Student: The target is a cyclase from Anaerobacillus, possibly just one domain of it. Its sequence is: MFSGEFIYKTKLPIKKEVAWTFFNDISNLVRITTFPKITIVSHSGTKKGSVTELDLNFFLFSKKWTLTYIDVEKGEFFTDVSDTVPFPFKSWEHTHSFEEVGEETVMFDKVKFESYVPSFIAKIGLSIMFKGRQQSLKKHLPI

The binder is an 86-residue minibinder that starts as: DDEEKEELIKQVAKFMLSMALYLMGGDDPEVREIAKKAKKMSPEELIKLAIALMKSLAEKNPDDEELQEILAELIKAAEEALKKMQ

Where do they meet?

Tutor: At a largely hydrophobic site. The target's loops present F35, F58, F59, L60, F61 and F87, and a helix presents I121, I124, I128 and K131. The binder faces them with helices 1 and 4. All structures and binding changes here come from a computational model, with no laboratory measurement. Each candidate is compared with the template, the best design so far.

Student: In helix 1, binder Q11 rests on target F87, and binder K14 on target F61. What do the swaps Q11→R and K14→R do?

Tutor: They are predicted to be neutral, so the template stays. R11 still meets target F87, while R14 only grazes target L60 and F61. One long polar side chain can apparently stand in for another here.

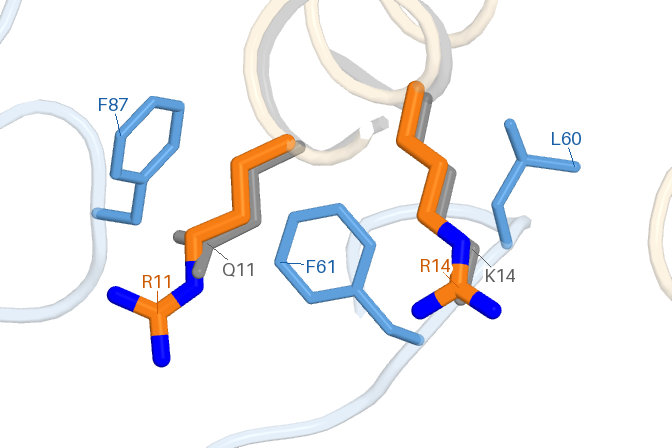
Q11→R and K14→R near target L60, F61 and F87, with old side chains gray, new ones orange and target residues blue. Here and below, any dashes link polar atoms that lie close in one sampled model; the description keeps to bonds found in a majority of the models.

Student: Further along, binder L21 lies against target F59 and L60, and binder L23 against target I128. What about L21→T with L23→T?

Tutor: The modelled interaction gets weaker, and no reliable binding pose emerges. Threonine is shorter and more polar than leucine, so it probably covers these greasy residues poorly, though either swap could be responsible.

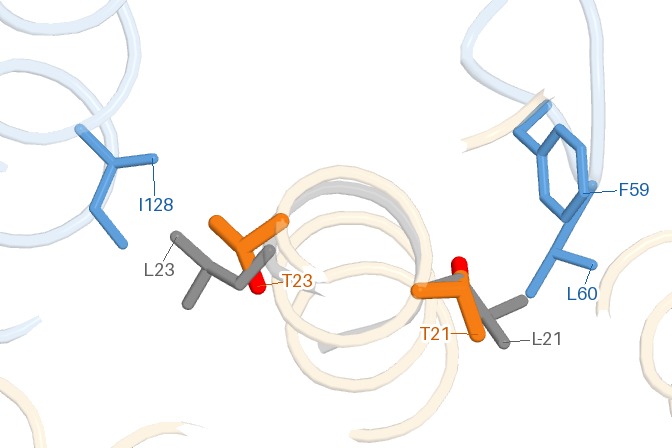
L21→T and L23→T with target F59, L60 and I128.

Student: In helix 4, binder E66 forms a salt bridge with target K131, and binder E73 touches target I124. Suppose we take E66→R and E73→R?

Tutor: Predicted affinity is about unchanged, and neither is kept. R66 hydrogen-bonds to target S127 but sits near the positive K131, and R73 shifts to target F120. Target I121 gains binder F15 and loses binder A77. The gains and losses may cancel.

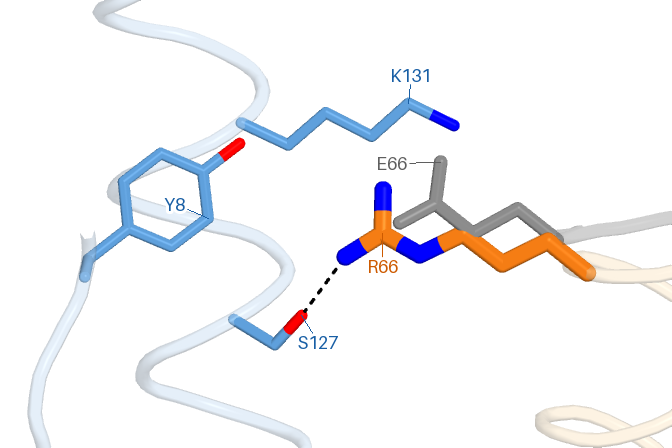
E66→R with target Y8, S127 and K131.

Student: Binder N61 sits in a loop, without lasting target contact. How does N61→Y fare?

Tutor: It is expected to make no real difference and is left behind. The tyrosine finds no steady partner either, which probably explains why.

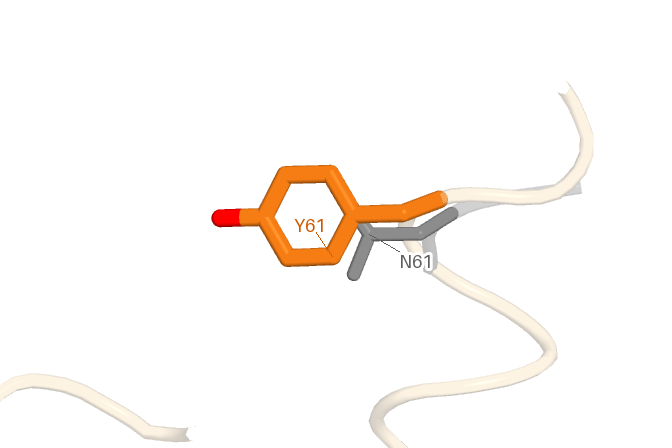
N61→Y, with no target residue near enough to draw.

Student: Binder M19, in helix 1, leans on target I128. What happens with M19→N?

Tutor: Predicted affinity increases, and this candidate becomes the template. N19 still touches target I128, and binder F15 now reaches target G125. A shorter side chain may let the helices settle closer together.

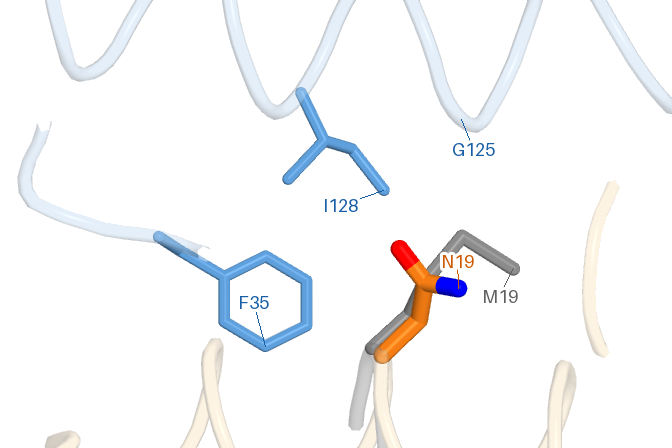
M19→N with target F35, G125 and I128.

Student: And Q11→R with L74→I? Binder Q11 contacts target F87, and binder L74, in helix 4, contacts target I124.

Tutor: That candidate is far less likely to bind, by the model, which cannot place it with confidence. R11 was tolerated earlier, so suspicion falls on isoleucine, whose branch near the backbone may fit badly. But the template has changed since then, so R11 is not cleared.

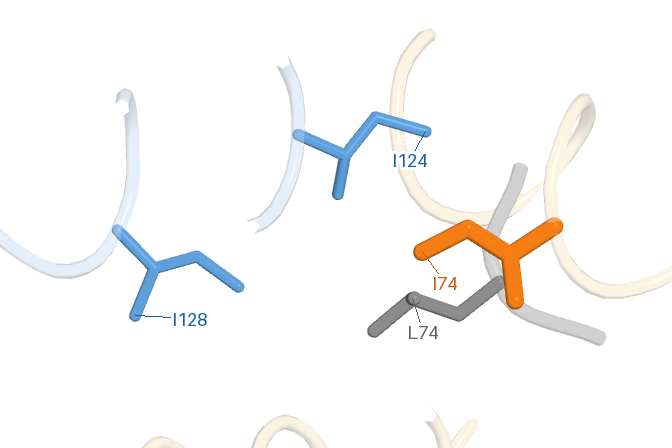
L74→I with target I124 and I128.

Student: Binder V12, in helix 1, also sits against target F87. What does V12→T do?

Tutor: The modelled interaction stays about the same, as does the template. T12 just brushes target F87 and V117. Threonine has nearly the shape of valine, which may be enough here.

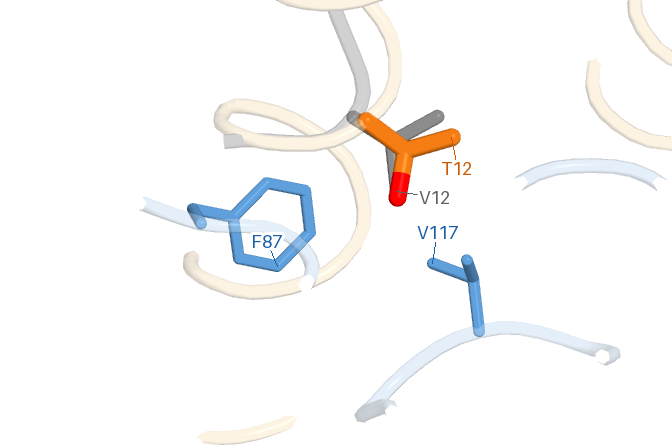
V12→T with target F87 and V117.

Student: Consider L8→S, L21→R, A35→V and I70→M together. In the same order, the old residues touch target F87, cover F59 and L60, skim that same pair from helix 2, and meet I128 from helix 4.

Tutor: The combination is predicted to be strongly deleterious, with no dependable pose. Putting polar side chains in place of leucines beside aromatic rings is a plausible cause, but no swap is isolated.

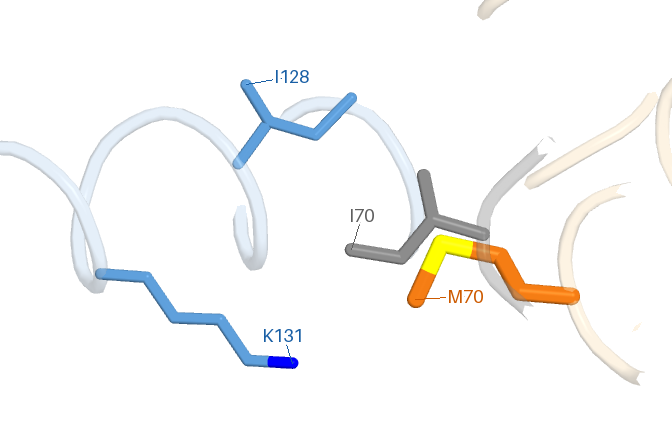
I70→M, overlaid on the template's pose, with target I128 and K131.

Student: What about E6→R, E66→W, A78→S and A81→V? Binder E66 has its salt bridge to target K131, while E6 in helix 1 and the two helix 4 alanines have no regular target contact.

Tutor: The modelled interaction gets much stronger, and all four enter the template. W66 lies against target I128 and K131, while the others still lack steady contacts. Its broad ring may cover the isoleucine and the lysine's carbon chain, outweighing the lost salt bridge, although the other swaps could contribute.

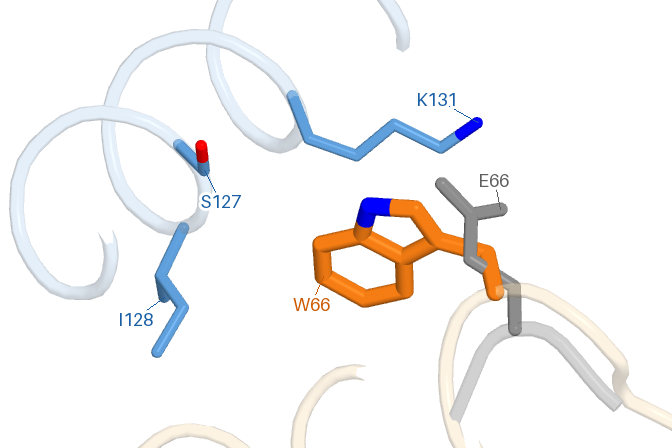
E66→W with target S127, I128 and K131.

Student: What does L21→A do alone, where the binder's leucine covers target F59 and L60?

Tutor: It is expected to hurt. A21 loses hold of that loop, and a new hydrogen bond from binder W66 to target S127 does not make up for it. With the threonine and arginine candidates, this suggests that position 21 needs hydrophobic reach.

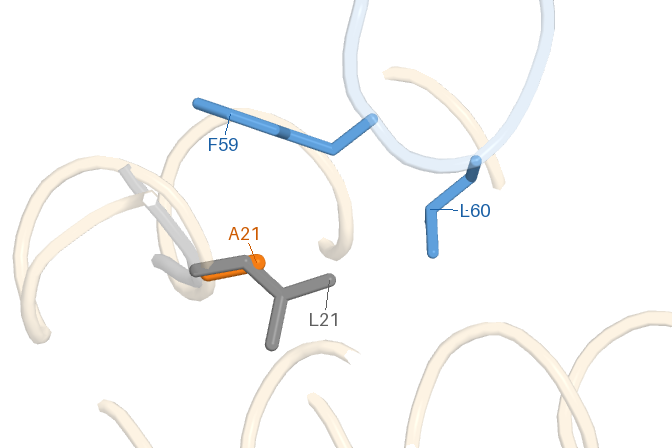
L21→A with target F59 and L60.

Student: Binder Q11 rests on target F87, and binder W66 on target I128 and K131. How do Q11→R and W66→E fare?

Tutor: Predicted affinity decreases sharply, and the pose becomes uncertain. Losing the ring is a likely factor. Still, earlier templates docked with E66, and R11 has now appeared in two large losses, so it may share the blame.

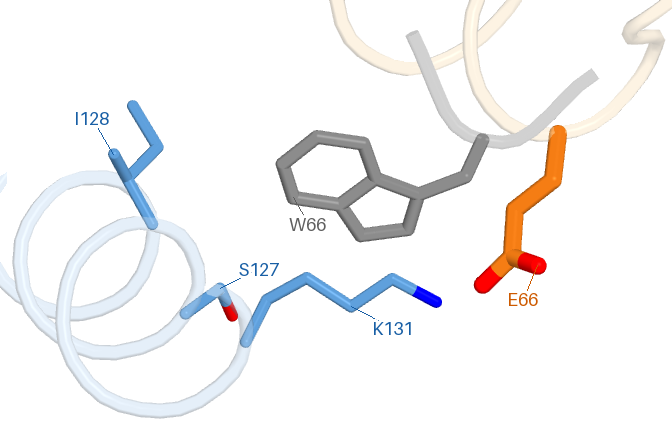
W66→E, overlaid on the template's pose, with target S127, I128 and K131.

Student: And D1→G with V12→T? Binder D1 is at the chain's tip with no stable target contact, and binder V12 touches target F87.

Tutor: The pair is predicted to be beneficial, and both are carried forward. T12 stays against target F87, and G1 has no steady partner. The contacts don't explain the gain. V12→T alone was neutral on an earlier template, so the glycine or the changed background may matter.

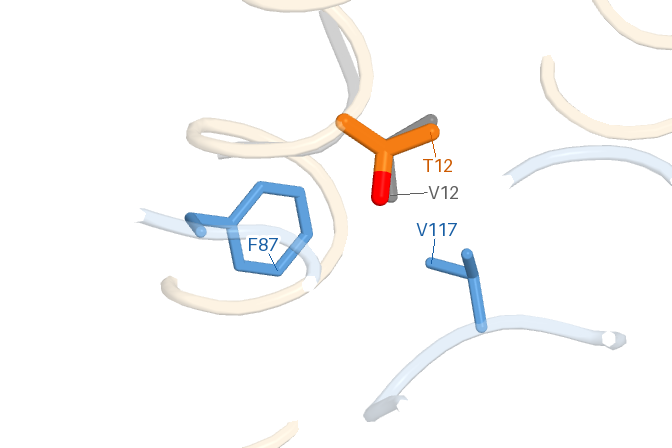
V12→T beside target F87 and V117.

Student: Take F15→M, L21→M, Y22→Q and L23→A, all in helix 1. What do the old residues touch, and what follows?

Tutor: Binder F15 contacts target F87, P88, I121 and G125. Binder Y22 hydrogen-bonds to target T34 and nestles among T34, F35, F59 and I128. The leucines cover target F59, L60 and I128. With the swaps, the modelled interaction gets far weaker, leaving no trustworthy pose. Removing both rings and trimming L23 probably strips away much of the hydrophobic face.

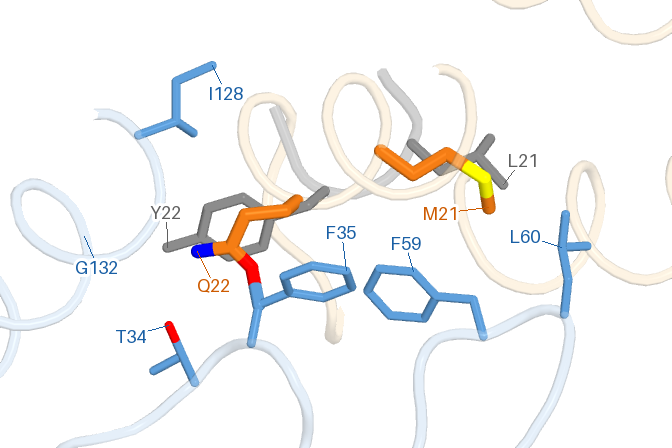
Y22→Q and L21→M with target T34, F35, F59, L60, I128 and G132.

Student: What about W66→D by itself, replacing the binder's ring on target I128 and K131?

Tutor: This candidate is less likely to bind, by the model. D66 makes no lasting contact, despite a charge opposite to that of target K131, which binder I70 now touches. This isolates position 66 and suggests that covering the surface matters more there than matching charge.

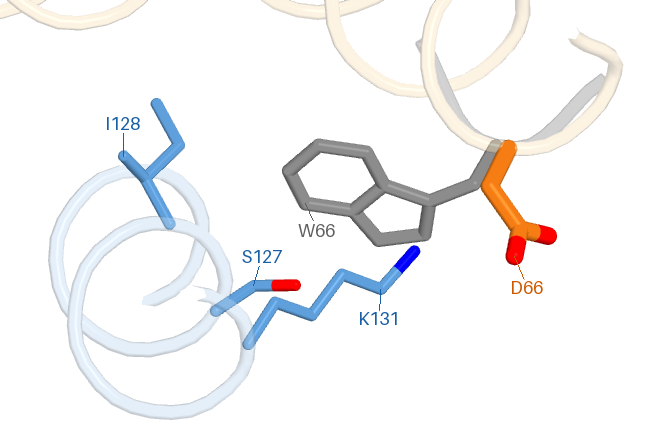
W66→D with target S127, I128 and K131.

Student: Binder V31, in helix 2, meets target F59, while binder I70, E73 and A77 meet target I128, I124 and I121, respectively. What comes of V31→L, I70→M, E73→Q and A77→G?

Tutor: Together they are expected to hurt a great deal. L31 and G77 lose steady contact, M70 only grazes target S127, and Q73 stays on target I124. Binder M16 picks up target I121, but binder K14 lets go of target L60. Looser packing is a likely cause, and glycine may also destabilize helix 4.

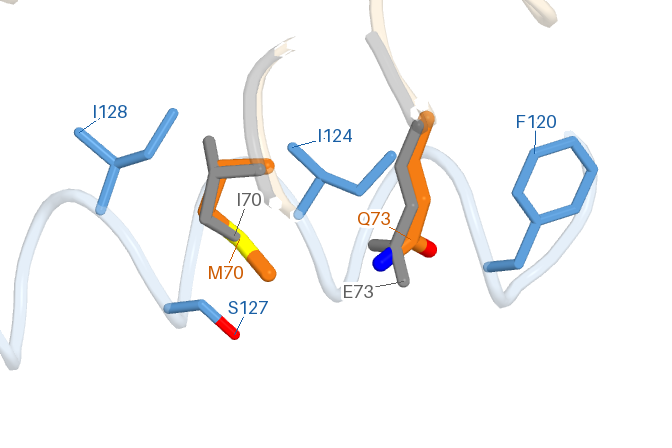
I70→M and E73→Q with target F120, I124, S127 and I128.

Student: How about L8→I, Y22→F, L23→E and V31→I? Binder L8, L23 and V31 touch target F87, I128 and F59, respectively, and binder Y22 has its ring contacts and its bond to target T34.

Tutor: Predicted affinity decreases greatly, and the model settles on no clear pose. Phenylalanine lacks the hydroxyl for that bond, and glutamate would bring a charge beside target I128. Either could matter, as could the two changes in shape.

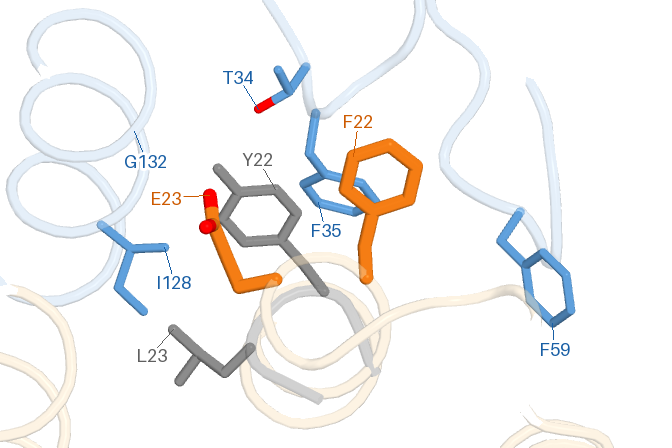
Y22→F and L23→E with target T34, F35, F59, I128 and G132.

Student: And Y22→R with I70→F? Both old binder residues touch target I128, and the tyrosine also reaches target T34, F35 and F59.

Tutor: The pair is predicted to be highly deleterious, with no convincing placement. Arginine may suit the tyrosine's hydrophobic surroundings poorly, and phenylalanine may crowd target I128. Their effects can't be separated.

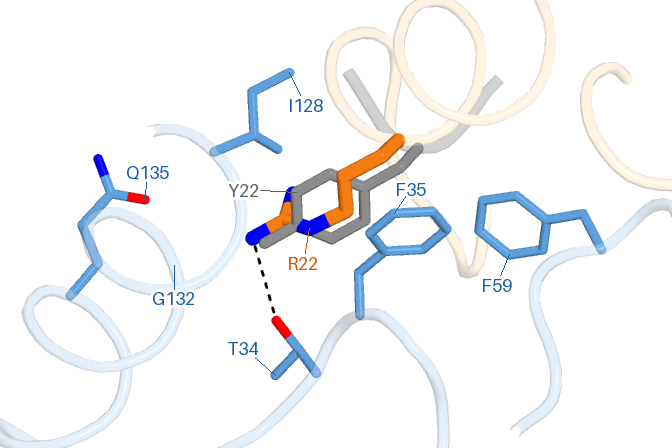
Y22→R with target T34, F35, F59, I128, G132 and Q135.

Student: Which design comes out best overall?

Tutor: The template carrying D1→G, E6→R, V12→T, M19→N, E66→W, A78→S and A81→V. By the model, it is far more likely to bind than the starting design, and its interface is confidently predicted. Its sequence is: GDEEKRELIKQTAKFMLSNALYLMGGDDPEVREIAKKAKKMSPEELIKLAIALMKSLAEKNPDDEWLQEILAELIKASEEVLKKMQ

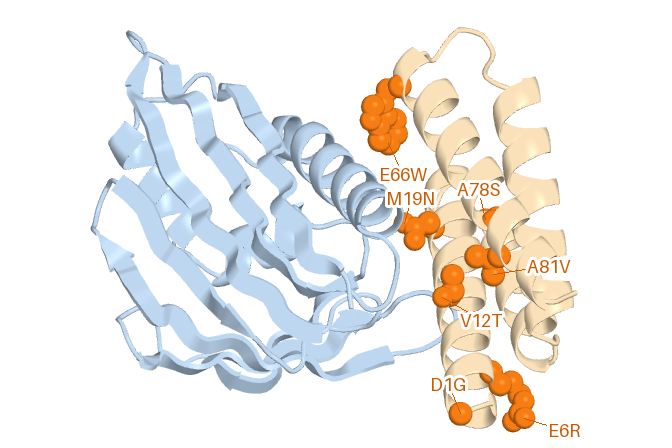
The final complex, with the target pale blue, the binder pale orange and side chains that differ from the start as orange spheres.

Student: So what does this target want from a binder?

Tutor: The predictions favor a broad hydrophobic face across helices 1 and 4. Single swaps give the clearest support to binder L21 over target F59 and L60, and binder W66 over target I128 and K131. They also favor the smaller asparagine over methionine at binder position 19, so more grease is not always better.

Contacts and combined swaps suggest, less firmly, keeping the binder's aromatic F15, its Y22 with both ring and hydroxyl, and its aliphatic L8, L23, V31, I70, L74 and A77. Binder position 12 accepts valine or threonine, and loop position 61 tolerates tyrosine.

The predictions argue against shortening L21 or putting an acid at 66, even with a target lysine nearby. They also disfavor combinations that put polar or charged side chains in place of the binder's interface leucines and rings, and even a mild-looking swap such as L74→I deserves caution.